# Substitutions in a minibinder against a phosphotyrosine protein phosphatase I domain

The target was a phosphotyrosine protein phosphatase I domain-containing protein from a Caldilineaceae bacterium.

Target sequence: MPSILIVCTANQCRSPLGEALLRQLLQADAKGADWQVESAGTWATNGRSAHPDMCIAAEESGLDLYQHQARNVDAISLEQYNLILTMEQSHKEALQIEFPSIRNRVFLLSEMLGVTYDIPDPIGGPLDDYRATVRELKRLLQLSLPRIIELTQST

Starting binder sequence: SKEEELEKLMARAKAFVSSFNFGDLTDAVFDFFLENFEEISERGKELAREKQEAFLESKGLSELLSEERKEAFYEDMYEFSENFKERLRKILER

Predicted structure:
């Protein structure tokens, strides 16, 4: 069963949102409808909930993050994932240094569109920053879906 | 080796510090963290909070960051420092 991991720092804002968005997009797609999408953090505390403002902003777009439980990358087997997508270049580099065996499966999310930019963490900002993150990740994942499917299937 | 494990830990720490998005101040924040993580890891220590406040002021960040961003920074630095201290201890004890 193909599986995709989405990674940020704390696994409380960007990556739980990305997980829910990508899962929703794949469920509507004929090829990826039963694929697994999960998320983790490079510096997460296992068991923590998604940030309350992230949950509020996601809910306004029909996404439910209230059941999310954070996981650190140390708590999972990264080798099980066909594709690993990171929010920041620094996340990608840290994973590649620590886990050489999965180096070729790790991509910065924006690389799916042939560019390189980080998705900023909304933490500590007003609710509108979380809403902007929802809009940006929704746009990015919608545009990236064909490339994501292609890469996941070629592994 | 201890050296390889330290390299991995440092890469994760740099990724964490980079995630604050402080631009060219990232190296300064990383150095501040390395110098102070043990003290910062002890939640409730007023002196640790004062050092962080002084650091942010010294870099011009106190005026630029909202109170919410500053509180997030303090909480993240506490949690990060606690985790870093524990991981470092495990590497050094083997």
């Amino acid at each position: 069963m193909p599986s995709i991991l989405i990674v940020c720092t704390a696994n409380q804002c960007r990556s739980p949102l990305g997980e829910a968005l990508l899962r929703q997009l794949l469920q509507a797609d004929a090829k990826g409808a039963d694929w697994q999408v999960e998320s983790a953090g490079t510096w997460a505390t296992n068991g923590r909930s998604a940030h309350p403002d992230m949950c509020i902003a996601a809910e306004e777009s029909g996404l439910d993050l209230y059941q999310h439980q954070a996981r650190n990358v140390d708590a999972i087997s990264l080798e099980q994932y066909n594709l690993i997508l990171t929010m920041e270049q620094s996340h990608k580099e840290a994973l590649q240094i620590e886990f050489p065996s999965i180096r070729n499966r790790v991509f910065l999310l924006s690389e799916m569109l042939g560019v390189t930019y980080d998705i900023p963490d909304p933490i500590g900002g007003p609710l509108d920053d979380y809403r902007a993150t929802v809009r940006e990740l929704k746009r990015l994942l919608q545009l990236s879906l064909p490339r994501i499917i292609e890469l996941t299937q070629s592994t | 080796s201890k050296e390889e494990e330290l390299e991995k830990l440092m890469a994760r720490a740099k990724a964490f510090v980079s995630s604050f998005n402080f631009g060219d101040l990232t190296d300064a924040v990383f150095d501040f963290f390395l110098e102070n993580f043990e003290e910062i890891s002890e939640r409730g220590k007023e002196l640790a909070r004062e050092k962080q406040e002084a650091f942010l002021e010294s870099k011009g960040l106190s005026e630029l960051l909202s109170e919410e961003r500053k509180e997030a920074f303090y909480e993240d630095m506490y949690e990060f420092s606690e985790n870093f201290k524990e991981r470092l201890r495990k590497i050094l004890e083997r």

All structures were predicted, and every binding outcome was computed from their interfaces rather than measured.

## Mutant 1

K8R, S41R, N83R and R87F together were predicted to weaken binding greatly relative to the starting design. In that design, binder K8 lay against target E98, N83 against target W43, and R87 formed a salt bridge with target D74; S41 had no stable contact. Phenylalanine could not keep the salt bridge, but no reliable pose emerged to show which substitution mattered.

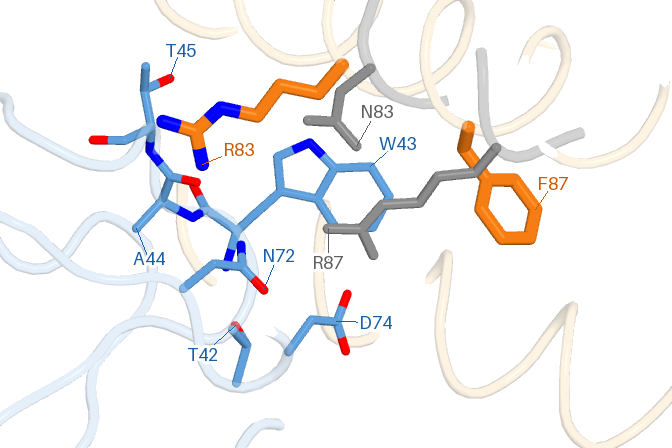
N83R and R87F overlaid on the earlier pose near target W43, N72 and D74, with old side chains gray, new ones orange and target residues blue. Throughout, dashed lines are the polar contacts of just the one model drawn; the text counts only contacts that most of the models share.

## Mutant 2

A11V with S19D was predicted to diminish binding sharply, leaving no dependable model of the complex. In binder helix 1, A11 had rested on target A94 and I97, while S19 grazed target T9, E88 and D121. Valine may have crowded a snug site, or aspartate may have repelled the acidic neighbours.

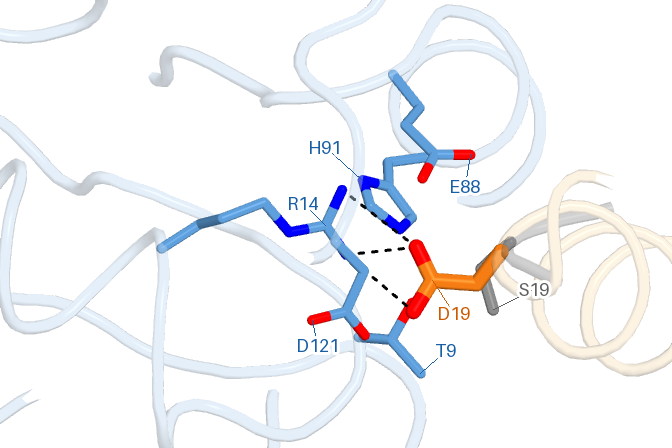
S19D with target T9, R14, E88, H91 and D121.

## Mutant 3

The combination of K8I, N83D and K85R was predicted to strengthen binding and became the running best. Binder I8 still lay against target E98, and position 85 still had no stable contact. In helix 4, D83 stayed against target W43 and added a hydrogen bond, plausibly accepted from the indole NH.

Elsewhere, binder F16 gained contact with target T9, while A11 lost target I97, R69 lost target G124, and R87 lost its salt bridge to target D74. The new hydrogen bond may have helped, but its contribution was not isolated.

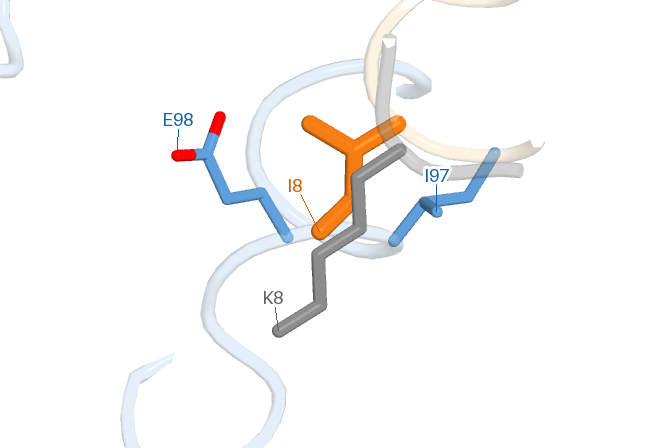
K8I with target I97 and E98.

## Mutant 4

A13G, R69H and D83R were predicted to weaken binding severely, and the binder could not be placed with confidence. Binder A13 had only brushed target W43, and R69 target I123 and G124. Arginine at 83 removed the carboxylate that suited hydrogen bonding to W43, while glycine may have destabilized helix 1.

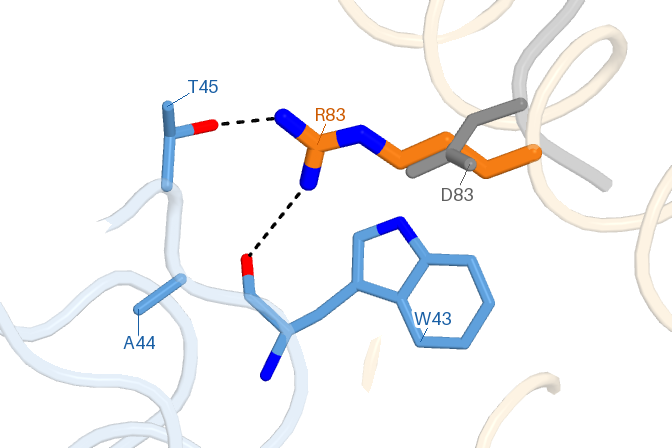
D83R with target W43, A44 and T45.

## Mutant 5

With L9I, A15V and D83S, predicted binding diminished greatly and the pose became uncertain. Binder L9 and D83 had both contacted target W43, and A15 had sat against target S90. Isoleucine and valine branch close to the backbone and may have fitted helix 1 poorly; serine may have been too short to reach W43.

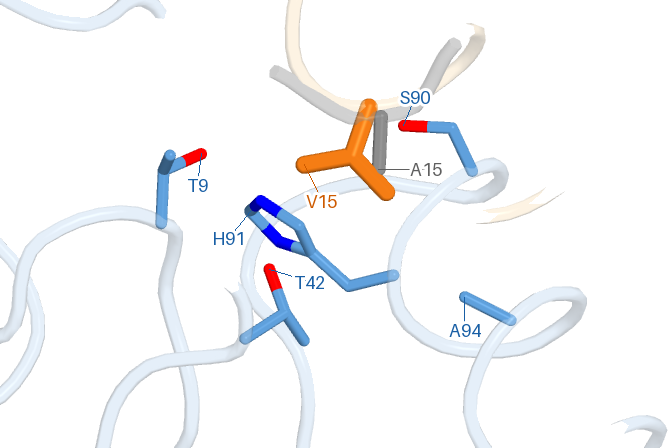
A15V with target T9, T42, S90, H91 and A94.

## Mutant 6

E7R, A15E, F16M and F80Y were predicted to weaken binding markedly, with no trustworthy pose. Binder E7 had contacted target I97, A15 target S90, F16 target T9 and W43, and F80 target W43. Possible costs included a large, charged group at the compact position 15 and altered aromatic packing around W43.

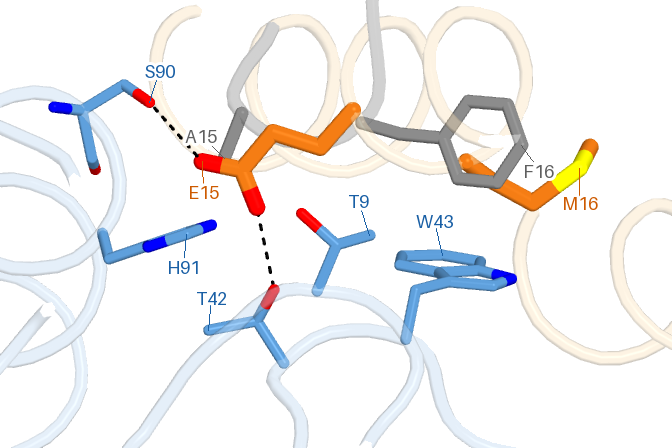
A15E and F16M with target T9, T42, W43, S90 and H91.

## Mutant 7

Pairing L9A with R87H was predicted to diminish binding greatly. Both original side chains lay against target W43 in the running best, one from helix 1 and the other from helix 4. Shortening them probably left the indole less covered, although the mutant yielded no reliable structure to confirm this.

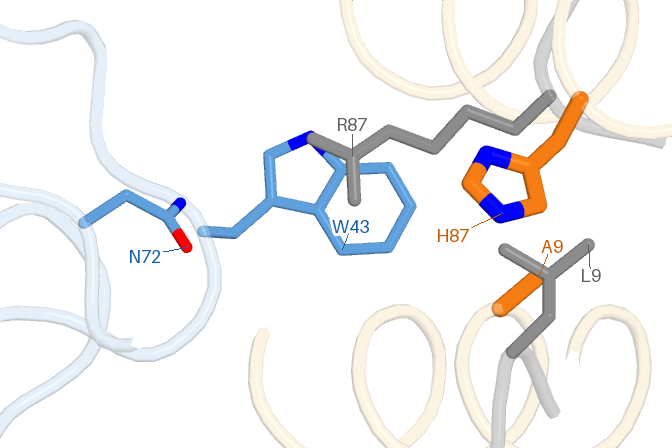
R87H and L9A overlaid on the earlier pose with target W43 and N72.

## Mutant 8

For A15L with R87E, binding was predicted to weaken sharply, and no convincing pose remained. Leucine may have overfilled the space that binder A15 occupied beside target S90. Glutamate at 87 replaced a long side chain resting on target W43 and could also have been repelled by target D74.

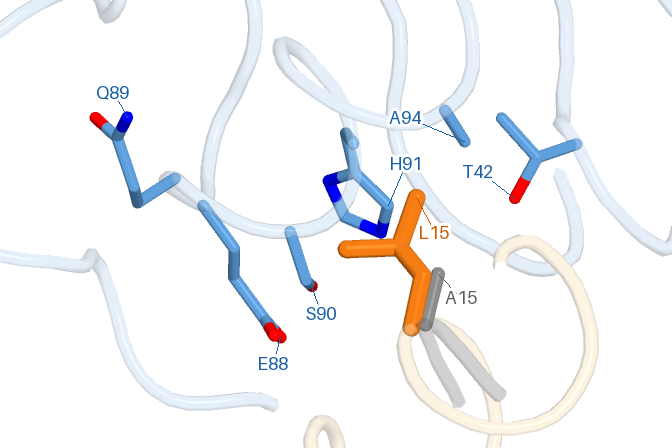
A15L overlaid on the earlier pose with target T42, E88, S90, H91 and A94.

## Mutant 9

R12N, F16W, N21Q and E68D were predicted to diminish binding severely, leaving the complex poorly defined. Binder R12 had lain against target T42 and W43, hydrogen-bonded to the T42 backbone and N72, and formed salt bridges with D74 and E98. Short, neutral asparagine was unlikely to maintain that network.

The other substitutions could also have contributed. They enlarged binder F16 beside target T9 and W43, lengthened loop residue N21, which had contacted target P120 and the D121 backbone, and shortened E68, which had skimmed target G124 and G125.

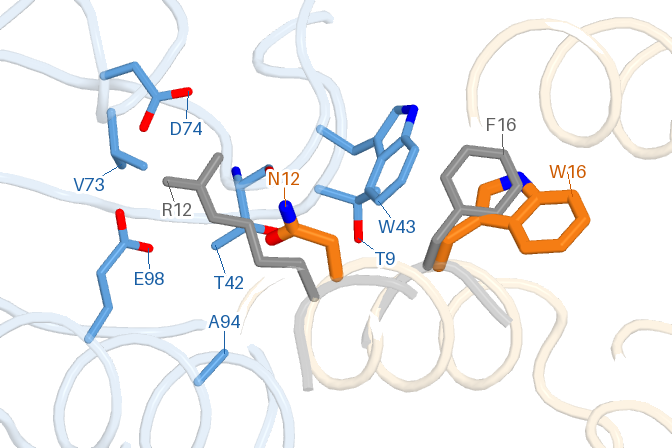
R12N and F16W overlaid on the earlier pose with target T9, T42, W43, D74 and E98.

## Mutant 10

F20L and E68K were predicted to boost binding, and both passed into the running best. Position 20 had no stable target contact before or after. Whereas binder E68 had only skimmed target G124 and G125, K68 packed against them, hydrogen-bonded to the G125 backbone and formed a salt bridge with target D53. Binder S19 also gained a hydrogen bond to target T9. Charge reversal near D53 was the likeliest explanation, though it was not tested alone.

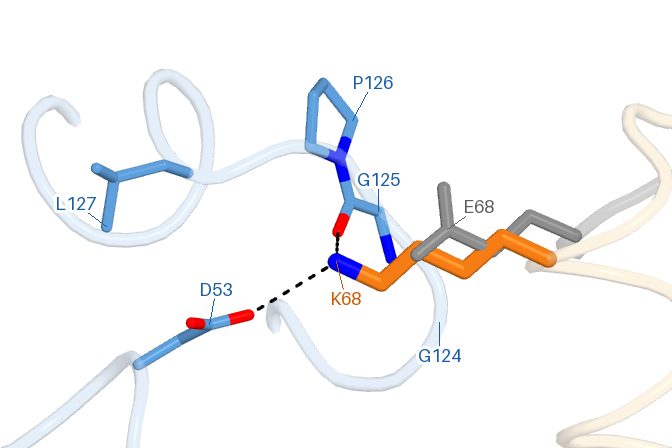
E68K with target D53, G124, G125 and P126.

## Mutant 11

Introducing E7R, I8F and E86K was predicted to weaken binding greatly, and no credible pose was obtained. Binder E7 had rested on target I97 and I8 on target E98, while E86 had no stable contact. The mutant added bulk and positive charge, but the earlier contacts did not explain the loss.

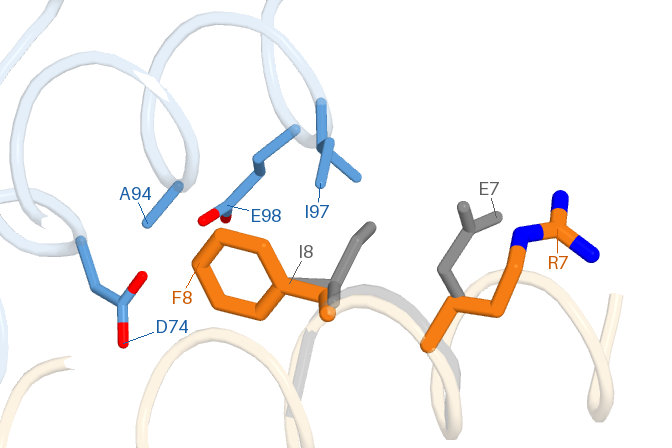
I8F and E7R overlaid on the earlier pose with target D74, A94, I97 and E98.

## Mutant 12

A15G, E79L and F84E were predicted to diminish binding sharply, with the binder's placement unresolved. Glycine removed the methyl group that had met target S90, and leucine could not preserve the salt bridge from binder E79 to target R48. Glutamate put a charge where binder F84 had packed against target W43. Any of these could have been costly.

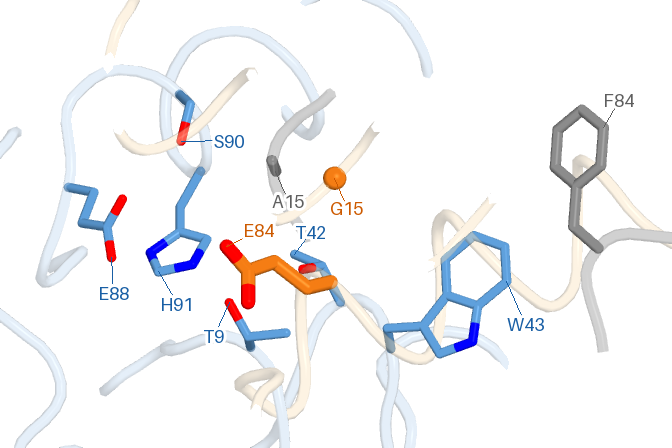
A15G and F84E overlaid on the earlier pose with target T42, W43, S90 and H91.

## Mutant 13

S18D with D83E was predicted to weaken binding, leaving the running best unchanged. Binder S18 had hydrogen-bonded to target E88; D18 instead packed against and hydrogen-bonded to target S90. The longer E83 still touched target W43 but lost the hydrogen bond. Binder R87 left W43 and regained its salt bridge with target D74. The outcome suggested that the new contacts did not make up for those lost.

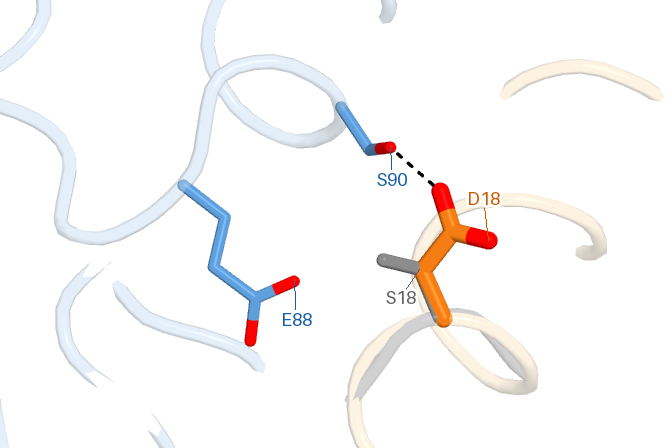
S18D with target E88 and S90.

## Mutant 14

E7R, I8F, D31S and D76A were predicted to strengthen binding and became the running best. Binder R7 kept the contact with target I97, and the larger F8 reached I97 as well as E98. Binder A13 now packed against target W43. Position 31 remained without stable contacts, and A76 gave up the faint contact of D76 with target I123.

Broader coverage of nonpolar I97 may have helped. However, E7R and I8F also appeared in mutant 11, so the predicted outcome depended on the accompanying substitutions, in ways the contacts did not explain.

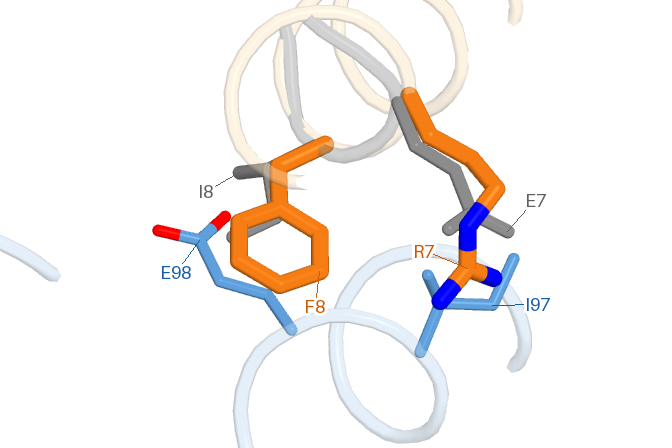
I8F and E7R with target I97 and E98.

## Mutant 15

R12H, K68T, A72T and F84W were predicted to weaken binding greatly, and the pose was no longer reliable. Histidine probably lacked the reach and charge for the network of binder R12, and threonine could not keep the salt bridge from K68 to target D53. Binder A72, which had grazed target G124, and F84, which had lain against target W43, both became bulkier.

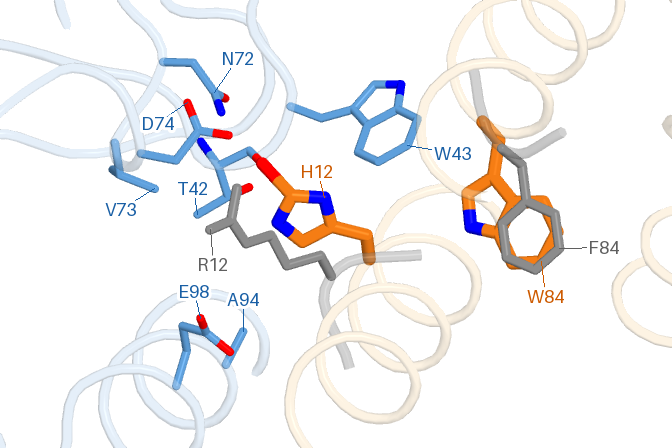
R12H and F84W with target T42, W43, N72, D74 and E98.

## The final design and the target's preferences

Mutant 14 was the best overall, with a confidently modelled interface and much stronger predicted binding than the starting design. It carried E7R, K8F, F20L, D31S, E68K, D76A, N83D and K85R.

Final binder sequence: SKEEELRFLMARAKAFVSSLNFGDLTDAVFSFFLENFEEISERGKELAREKQEAFLESKGLSELLSEKRKEAFYEAMYEFSEDFRERLRKILER

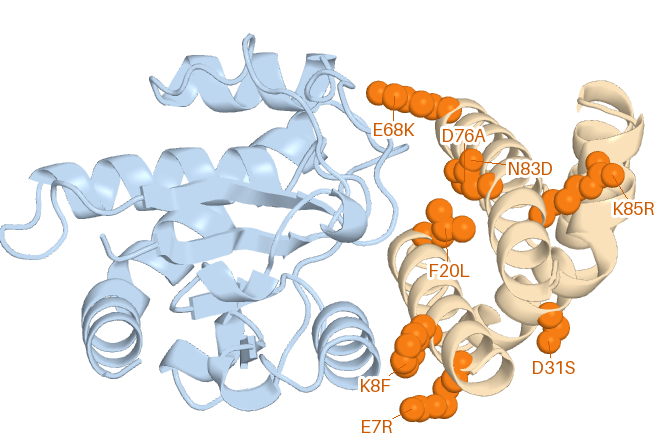
The final complex, with the target pale blue, the binder pale orange and side chains that differ from the start as orange spheres.

Every mutant combined substitutions, so preferences at single positions remained inferences. The predictions favored enclosing target W43 with nonpolar binder residues L9, A13, F16, F80 and F84, alongside the long side chain of R87 and a hydrogen-bonding aspartate at 83. Phenylalanine at 8 suited target I97 and E98, at least with D31S and D76A present.

They also favored complementary charges: binder R12 for target D74 and E98, K68 for target D53, and E79 for target R48. Along helix 1 and the following loop, they favored alanines at 11 and 15 against target A94 and S90, with small polar residues S18, S19 and N21 hydrogen-bonding to target E88, T9 and the D121 backbone, respectively.

The changes to avoid, on these predictions, were shortening R12, replacing A15 or D83, altering the large nonpolar residues around target W43, and placing acidic side chains at 18 or 19 near target E88.